Recognition of a YdhG-like protein by a minibinder

The target is a YdhG-like domain-containing protein from Bacteroidota, and the sequence shown may be one domain of it. The binder is an 89-residue minibinder.

Target sequence: MQNVKFQSVAEFLAFLPPDELEVVEFLRQLIYDCIPDVSEKLAYNVPYFKRHKNICFIWPASVLWGKQKTYEGVRMGFTSGHLLTDETGYLNMDGRKFVGWRDFTSIEAIDVELLQAFIYEAVVIDEELTRKRK

Starting binder sequence: MSAEEIFRLIEEAFREAMAAKGSSLAVQRRLFLRLARLIAEYRRVAGDGSPELDYFQSLFEEAVYHLPGMQPWDVDFDDLDPDNIFPNN

A model of the two together, with the target as the first chain:
Amino acid sequence: MQNVKFQSVAEFLAFLPPDELEVVEFLRQLIYDCIPDVSEKLAYNVPYFKRHKNICFIWPASVLWGKQKTYEGVRMGFTSGHLLTDETGYLNMDGRKFVGWRDFTSIEAIDVELLQAFIYEAVVIDEELTRKRK
Amino acid sequence: MSAEEIFRLIEEAFREAMAAKGSSLAVQRRLFLRLARLIAEYRRVAGDGSPELDYFQSLFEEAVYHLPGMQPWDVDFDDLDPDNIFPNN
Repeated sequence: MQNVKFQSVAEFLAFLPPDELEVVEFLRQLIYDCIPDVSEKLAYNVPYFKRHKNICFIWPASVLWGKQKTYEGVRMGFTSGHLLTDETGYLNMDGRKFVGWRDFTSIEAIDVELLQAFIYEAVVIDEELTRKRK
Repeated sequence: MSAEEIFRLIEEAFREAMAAKGSSLAVQRRLFLRLARLIAEYRRVAGDGSPELDYFQSLFEEAVYHLPGMQPWDVDFDDLDPDNIFPNN
């Protein structure tokens, strides 16, 4: 667990080294472009993006979960990654039950069109799961 | 059971889960599942918009940190399904 808890997304952003901040801000903008009404809130000291339920999160490696980094760059994860259509294996699941993620060390590494498709599909999944609860 | 009663049970379950450090993994997982079930029940009774859920999220995040082998991305606080929290392996 981190020793410091961020009180806001702004405080979270201010913590980041420049190379991670650049990627995080790009990913945040991409998410808002795809989901204008999305709710952004910190969980585990990093931004989670929610409509009815959590859809995705952004986790820069410098915001530690444990005592040291276990990856480089910025992780973008989908909380229902197991339900996404990922024919090329762009997302990693590494034996996890739900989450699918990809780590980016630069904006140039992002397949923007593919990531947008995952975001839109995740929105549809969120709506379908919420509708089935009625 | 009232939202107030569930609230107290969540705090008790959290304290028990934290006190279980050093116990077997099975005991730690069982106590974690109890915490998760109580939070899910609170959400059902008090509604998704309840401000107490922010507090419970903080408790839950701490419990995730202390549970061996659990990562934040293994569980979704906003869609707790106790039968599916742990990897089936």

The site on the target spans strands and loops. It offers aromatic side chains, including Tyr44, Phe57, Trp59 and Trp65, and basic ones, including Lys41, Lys50, Lys53, Arg96 and Arg133. The binder meets it mainly with its third helix and the long loop that follows. Every structure and binding effect described here is predicted by computation, not measured. Each variant is built on the best design so far, called the baseline, and compared with it. All replacements are in the binder.

The replacement p.Asn84Asp merits a look, because it leaves predicted binding about where it was. Binder Asn84, in the long loop, makes a backbone hydrogen bond to target Lys97, whereas aspartate only grazes Lys97 and Phe98. Binder Asp74 also stops packing against target Arg96. The added negative charge finds no salt bridge, and the starting design remains the baseline.

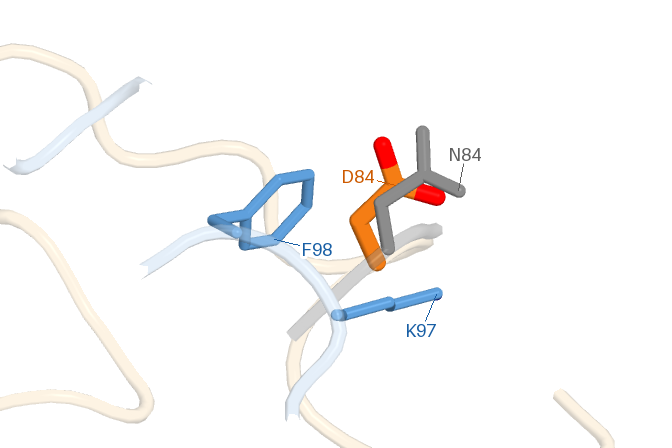
The p.Asn84Asp replacement beside target Lys97 and Phe98, with the old side chain gray, the new one orange and target residues blue. These views use one predicted model apiece and draw its polar contacts as dashes; some don't hold up in repeat predictions, and the text doesn't count them.

Variant p.Pro72Lys brings a large loss of predicted affinity. In the baseline, this loop proline rests against target Tyr44, Trp59 and Trp65. With lysine, no reliable bound arrangement emerges. A compact, rigid ring suits aromatic faces, and a long, charged chain is probably a poor substitute.

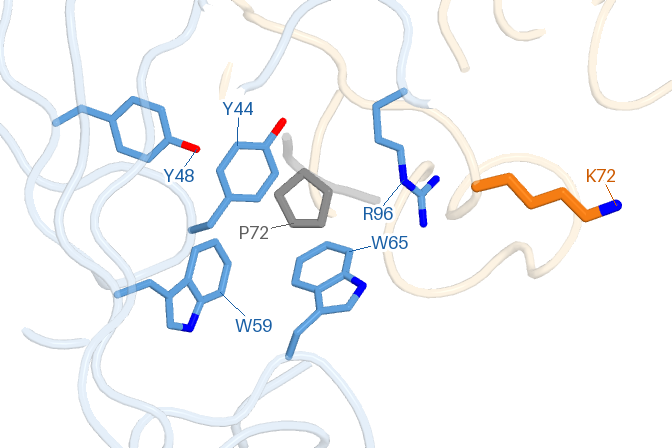
The p.Pro72Lys variant laid onto the earlier design's pose, with target Tyr44, Tyr48, Trp59, Trp65 and Arg96.

Relative to the baseline, p.Pro72Ala is predicted to disfavor complex formation strongly. Again the binder cannot be placed with confidence. Alanine is small and neutral, so the length and charge of lysine cannot be the whole explanation. Both results suggest a need for proline itself, whether for its packing surface or its restraint on the loop.

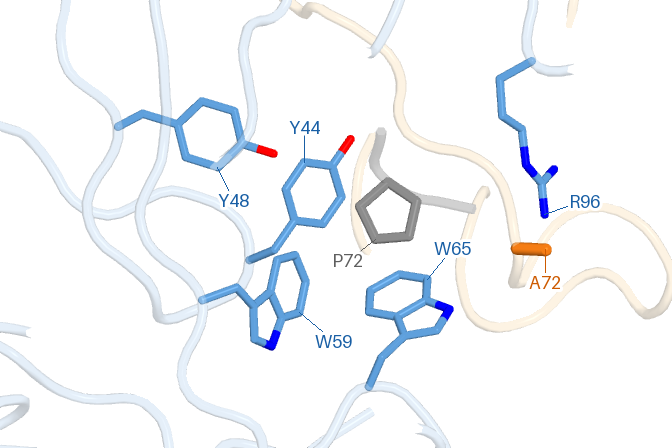
The p.Pro72Ala variant laid onto the earlier design's pose, with target Tyr44, Tyr48, Trp59, Trp65 and Arg96.

Carrying p.Lys21Arg + p.Glu52Arg + p.Asp79Asn, the binder forms a stronger modelled interaction than the baseline does. Position 21, in a loop, and position 52, in the third helix, have no lasting contact with the target before or after. Loop residue Asp79 packs against target Lys53 and forms salt bridges with it and Arg133, while asparagine keeps just a hydrogen bond to Arg133.

Target Lys53 now pairs with binder Asp48, and binder Val75 gains a backbone hydrogen bond to target Tyr44. Binder Ser58 loses its hydrogen bond to target Lys5, and binder Arg43 lies near the like charge of target Lys53 instead of Lys50. This rearrangement may account for the gain, but no single replacement can be credited. All three carry forward into the new baseline.

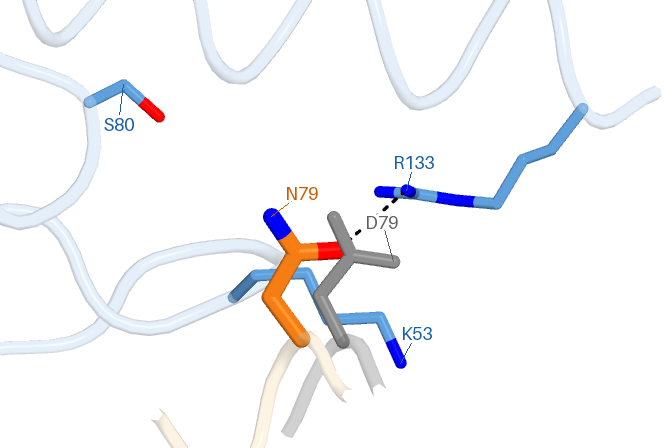
The p.Asp79Asn replacement with target Lys53, Ser80 and Arg133.

In terms of predicted binding, p.Pro72Trp + p.Trp73Leu + p.Val75Phe is a long step backward. Binder Pro72 and Trp73 normally cover the target's aromatic patch, with Trp73 lying against Phe57, Trp59 and Val99. Their replacements merely brush target Arg96 and, for Trp72, Asp94. Binder Phe75 packs against target Tyr44 in place of the backbone hydrogen bond. Hydrophobic character alone seems insufficient in this loop, although losing the proline could explain much of the damage.

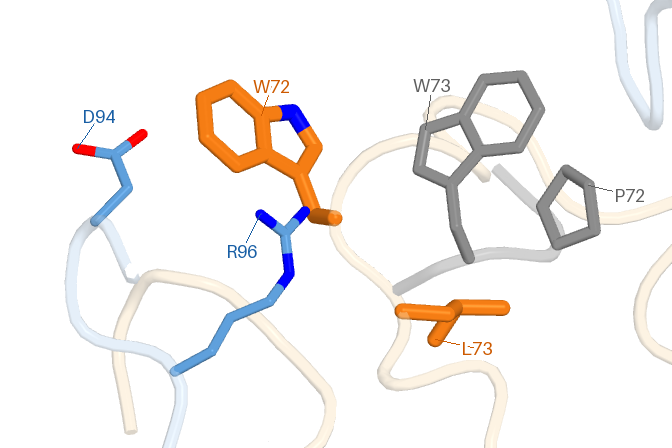
The p.Trp73Leu and p.Pro72Trp replacements near target Asp94 and Arg96, with the old binder laid onto the new pose.

The replacement p.Asp76Leu deserves attention, because it impairs predicted binding. Binder Asp76, in the loop, packs against target Asn54 and hydrogen-bonds to it. Leucine instead lies against target Tyr44, Tyr48 and Thr79. Binder Asn79 takes up contact with Asn54, but the target's Lys53 loses its salt bridge to binder Asp48 and a backbone hydrogen bond from binder Asp78. The new packing apparently does not repay the disturbed polar network.

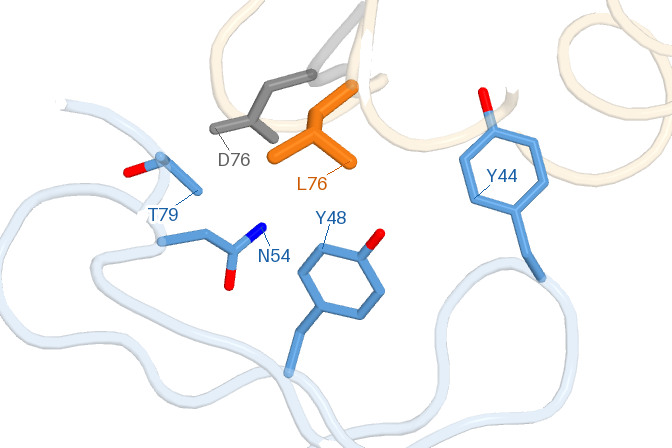
The p.Asp76Leu replacement with target Tyr44, Tyr48, Asn54 and Thr79.

Variant p.Glu62Phe lowers predicted affinity. Both side chains pack against target Met1 from the third helix, so the ring finds no new partner. Binder Gln71 and Asn79 gain packing on target Arg96 and Lys53, respectively, but the binder's Asp48 salt bridge and Val75 hydrogen bond disappear. The cost may lie in these more distant changes.

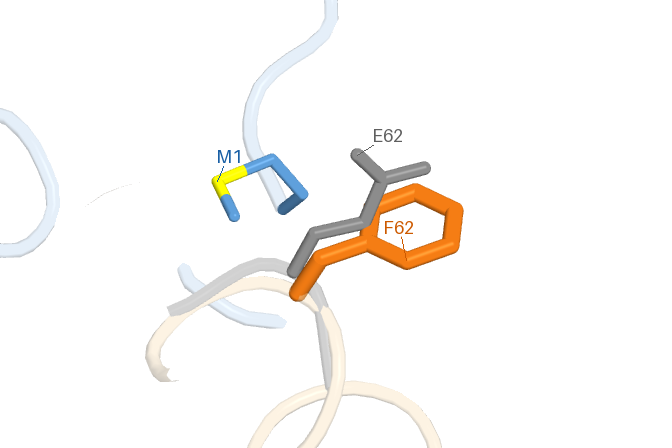
The p.Glu62Phe replacement beside target Met1.

Against the baseline, p.Arg43Thr + p.Phe60Gln + p.Tyr65Met appears in the model to disfavor the complex strongly. Threonine removes the second-helix positive charge near target Lys53, and glutamine gives up a glancing contact with target Tyr44. Binder Tyr65, in the third helix, packs against target Met1, Gln2 and Trp65 and hydrogen-bonds to the Met1 backbone. Methionine retains only the Trp65 contact. Losing the tyrosine's ring and hydroxyl is a plausible cause, though the replacements are not tested separately.

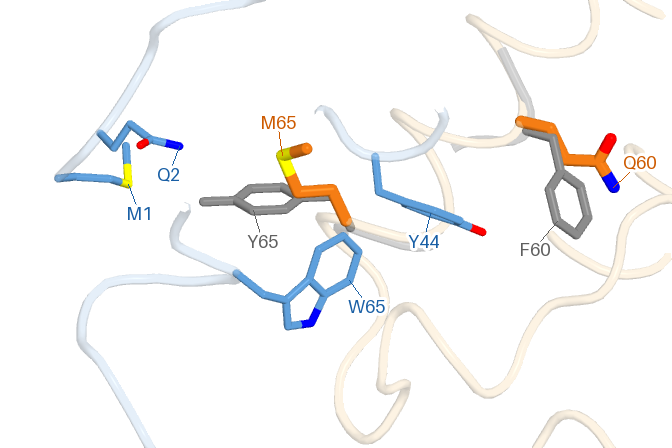
The p.Tyr65Met and p.Phe60Gln replacements with target Met1, Gln2, Tyr44 and Trp65.

With p.Glu61Arg, the binder's predicted interaction is much weaker than the baseline's. From the third helix, Glu61 packs against target Ala43 and Tyr44 and hydrogen-bonds to the Tyr44 backbone. Arginine still touches Tyr44 but reaches toward target Trp65 and the Leu64 backbone. Binder Gln57 takes over the vacated contacts, yet binder Asp48 and Asp54 lose their salt bridges to target Lys53 and Lys41. A longer, positive side chain probably unsettles the helix's placement on this basic surface.

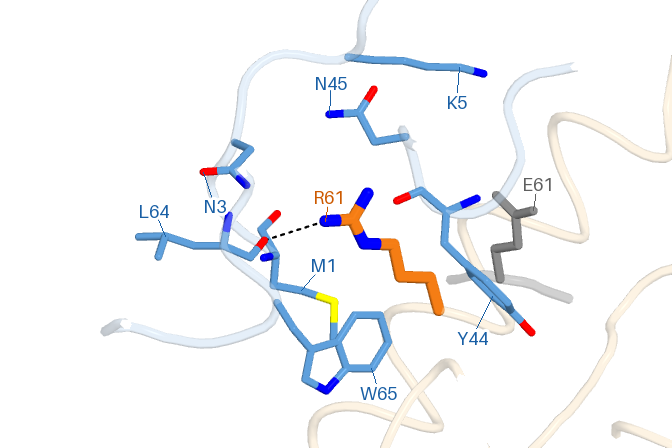
The p.Glu61Arg replacement with target Met1, Asn3, Lys5, Tyr44, Asn45, Leu64 and Trp65.

For predicted binding, p.Pro72Val + p.Trp73Ile + p.Asp76Tyr is a major setback. Branched aliphatic side chains replace the binder's rings over the aromatic patch, and tyrosine replaces the partner of target Asn54. No dependable complex is obtained, so new contacts cannot be described. The result agrees with the other variants lacking Pro72, without showing what the accompanying replacements cost.

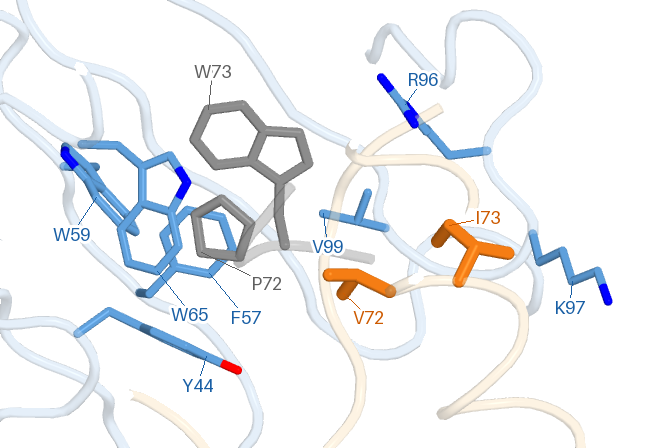
The p.Trp73Ile and p.Pro72Val replacements laid onto the earlier design's pose, with target Tyr44, Phe57, Trp59, Trp65, Arg96, Lys97 and Val99.

The replacement p.Leu67His is of interest, because it weakens modelled binding. Neither side chain holds a steady contact with the target from this loop position. Nearby, binder Met70 gains a backbone hydrogen bond to target Trp65, binder Trp73 exchanges target Phe57 for Arg96, and binder Val75 loses its hydrogen bond to target Tyr44. Leucine may help shape the loop that presents these residues.

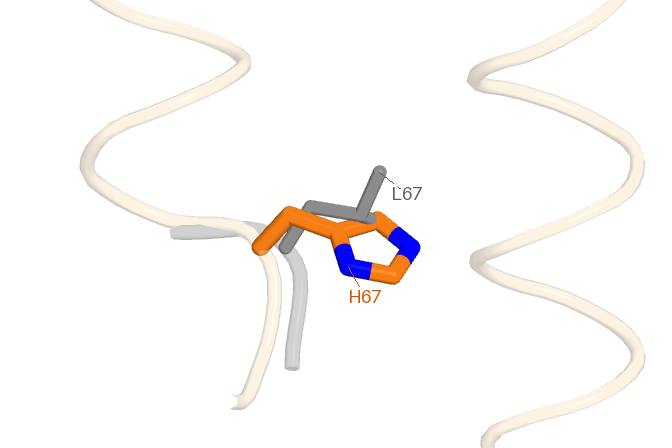
The p.Leu67His replacement, with no target residue close enough to be drawn.

Variant p.Gln71Glu yields a gain in predicted affinity. Binder Gln71, just before the proline, only skims target Trp65 and Arg96, whereas glutamate packs against Arg96. A negative charge near arginine is plausibly favorable, although no salt bridge is seen. This variant becomes the baseline.

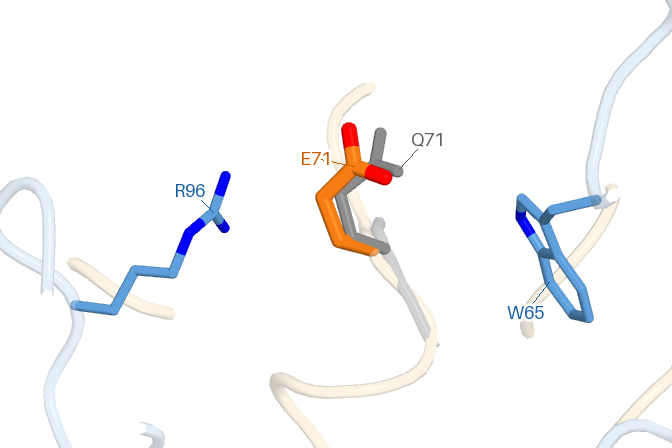
The p.Gln71Glu replacement with target Trp65 and Arg96.

Compared with that baseline, p.Asp54Trp is expected to hinder complex formation severely. Binder Asp54, in the third helix, forms a salt bridge with target Lys41. Tryptophan packs against the lysine but cannot balance its charge. Binder Asp78 also loses contacts with target Lys53 and Asn54, suggesting that the disturbance spreads to the loop.

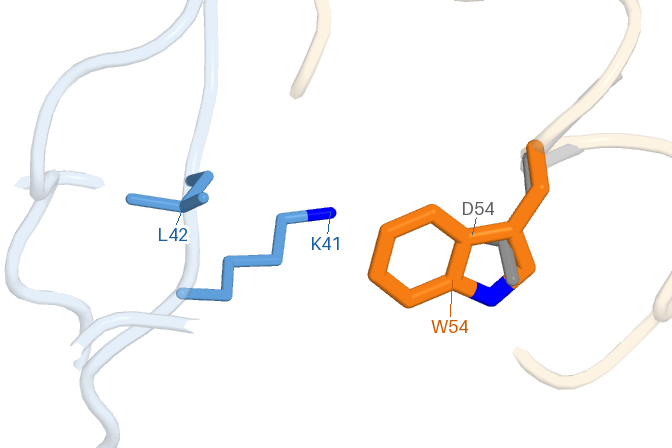
The p.Asp54Trp replacement with target Lys41 and Leu42.

Bearing p.Met70Leu, the binder has a stronger computed interaction than the baseline. Both loop side chains make only marginal contact with target Trp65, and binder Glu71 no longer packs against target Arg96. The contacts do not explain the gain, though the less flexible leucine may steady the loop. The replacement joins the baseline.

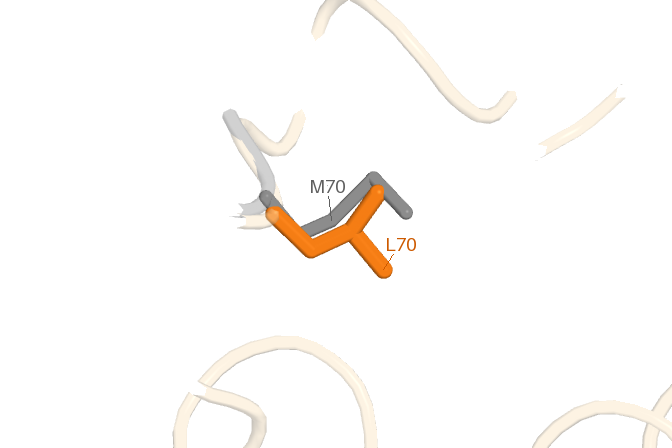
The p.Met70Leu replacement, with no target residue near enough to be drawn.

In terms of predicted binding, p.Gln57Phe falls far behind the baseline. Binder Gln57, in the third helix, lightly touches target Lys41, Leu42 and Ala43, while phenylalanine packs against Ala43 and Tyr44. Binder Glu61 gains a salt bridge with target Lys5, but binder Asp48 loses its own with target Lys53, and binder Tyr65 leaves target Gly66. The ring may crowd the surface that Glu61 already occupies.

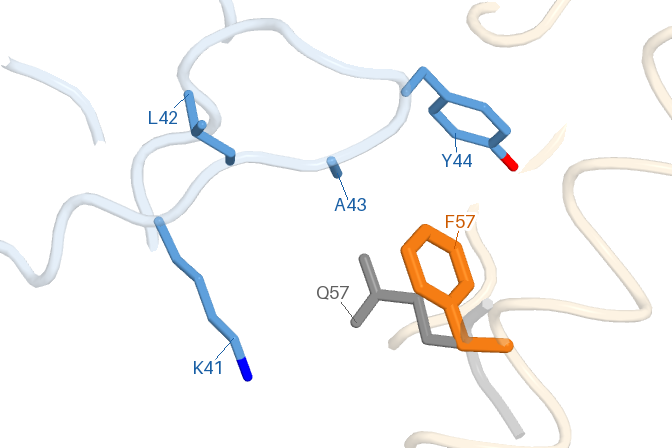
The p.Gln57Phe replacement with target Lys41, Leu42, Ala43 and Tyr44.

The combination p.Arg43Lys + p.Glu61Met + p.Asp78Lys is worth examining, because it greatly impairs predicted binding. No trustworthy bound structure results. Lysine preserves the charge at binder position 43, but methionine cannot make the side-chain hydrogen bond of Glu61. In the baseline, loop residue Asp78 forms a salt bridge with target Lys50 and hydrogen bonds with Lys53 and Asn54. Reversing its charge among lysines is probably repulsive, though its share of the loss is unknown.

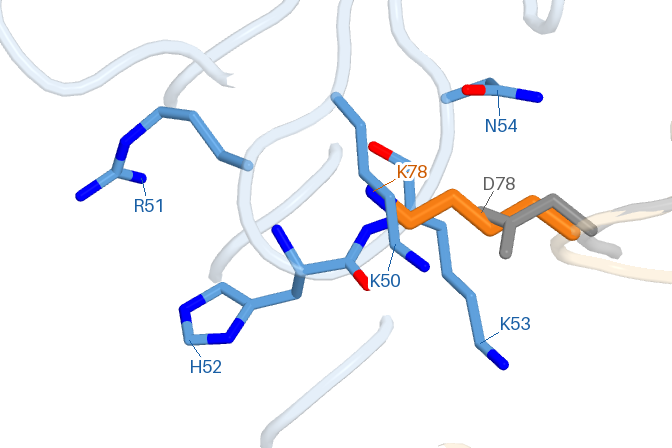
The p.Asp78Lys replacement laid onto the earlier design's pose, with target Lys50, Arg51, His52, Lys53 and Asn54.

Variant p.Asp48Asn shows a loss of predicted affinity. Binder Asp48, in the loop before the third helix, forms a salt bridge with target Lys53, while asparagine makes no persistent contact. Binder Arg43 is no longer close to that lysine, but any relief from repulsion does not compensate. Because the two side chains are so similar in size, the charge is the likely contributor.

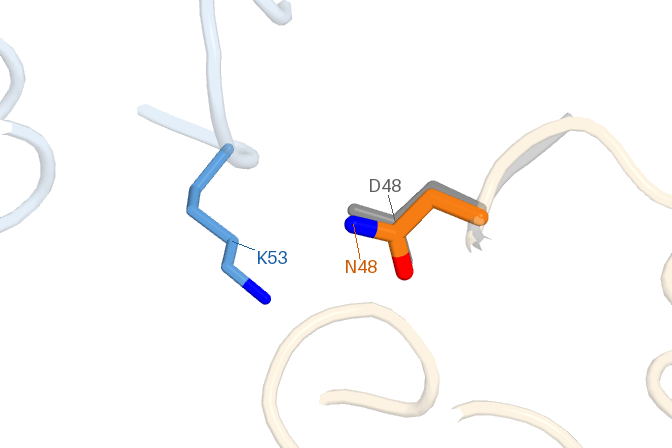
The p.Asp48Asn replacement beside target Lys53.

The best design overall carries p.Lys21Arg + p.Glu52Arg + p.Met70Leu + p.Gln71Glu + p.Asp79Asn. Its predicted binding is far better than that of the starting design, and its interface is modelled with confidence.

Final binder sequence: MSAEEIFRLIEEAFREAMAARGSSLAVQRRLFLRLARLIAEYRRVAGDGSPRLDYFQSLFEEAVYHLPGLEPWDVDFDNLDPDNIFPNN

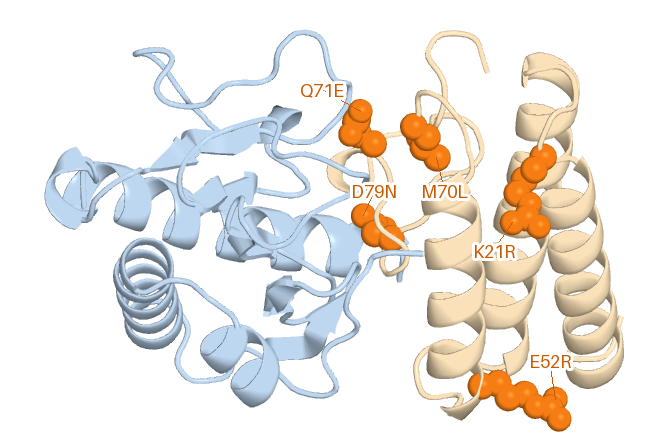
The whole final complex, with the target pale blue, the binder pale orange and side chains that differ from the start as orange spheres.

The predictions favor a binder that covers the target's aromatic patch with rings. Proline at binder position 72, against target Tyr44, Trp59 and Trp65, has the clearest support. Binder Trp73, against target Phe57, Trp59 and Val99, and binder Tyr65, against the target's amino terminus and Trp65, also appear worth keeping, although each is changed only in combination.

Around this patch, the predictions favor acidic side chains with specific partners. Binder Asp48, Asp54, Asp74 and Asp78 pair with target Lys53, Lys41, Arg96 and Lys50, respectively, with single replacements supporting the first two. Binder Glu61 hydrogen-bonds to the backbone of target Tyr44, and binder Asp76 to target Asn54. Glutamate at binder position 71 and leucine at 67 and 70 are also favored, perhaps partly through loop shape. Acidity is not uniformly rewarded, since aspartate adds nothing at 84 and the best design does without it at 79.

The predictions disfavor replacing Pro72, putting a positive charge at binder position 61, and trading the polar side chains at 54, 57, 62 or 76 for bulky hydrophobic ones, even where these find something to pack against.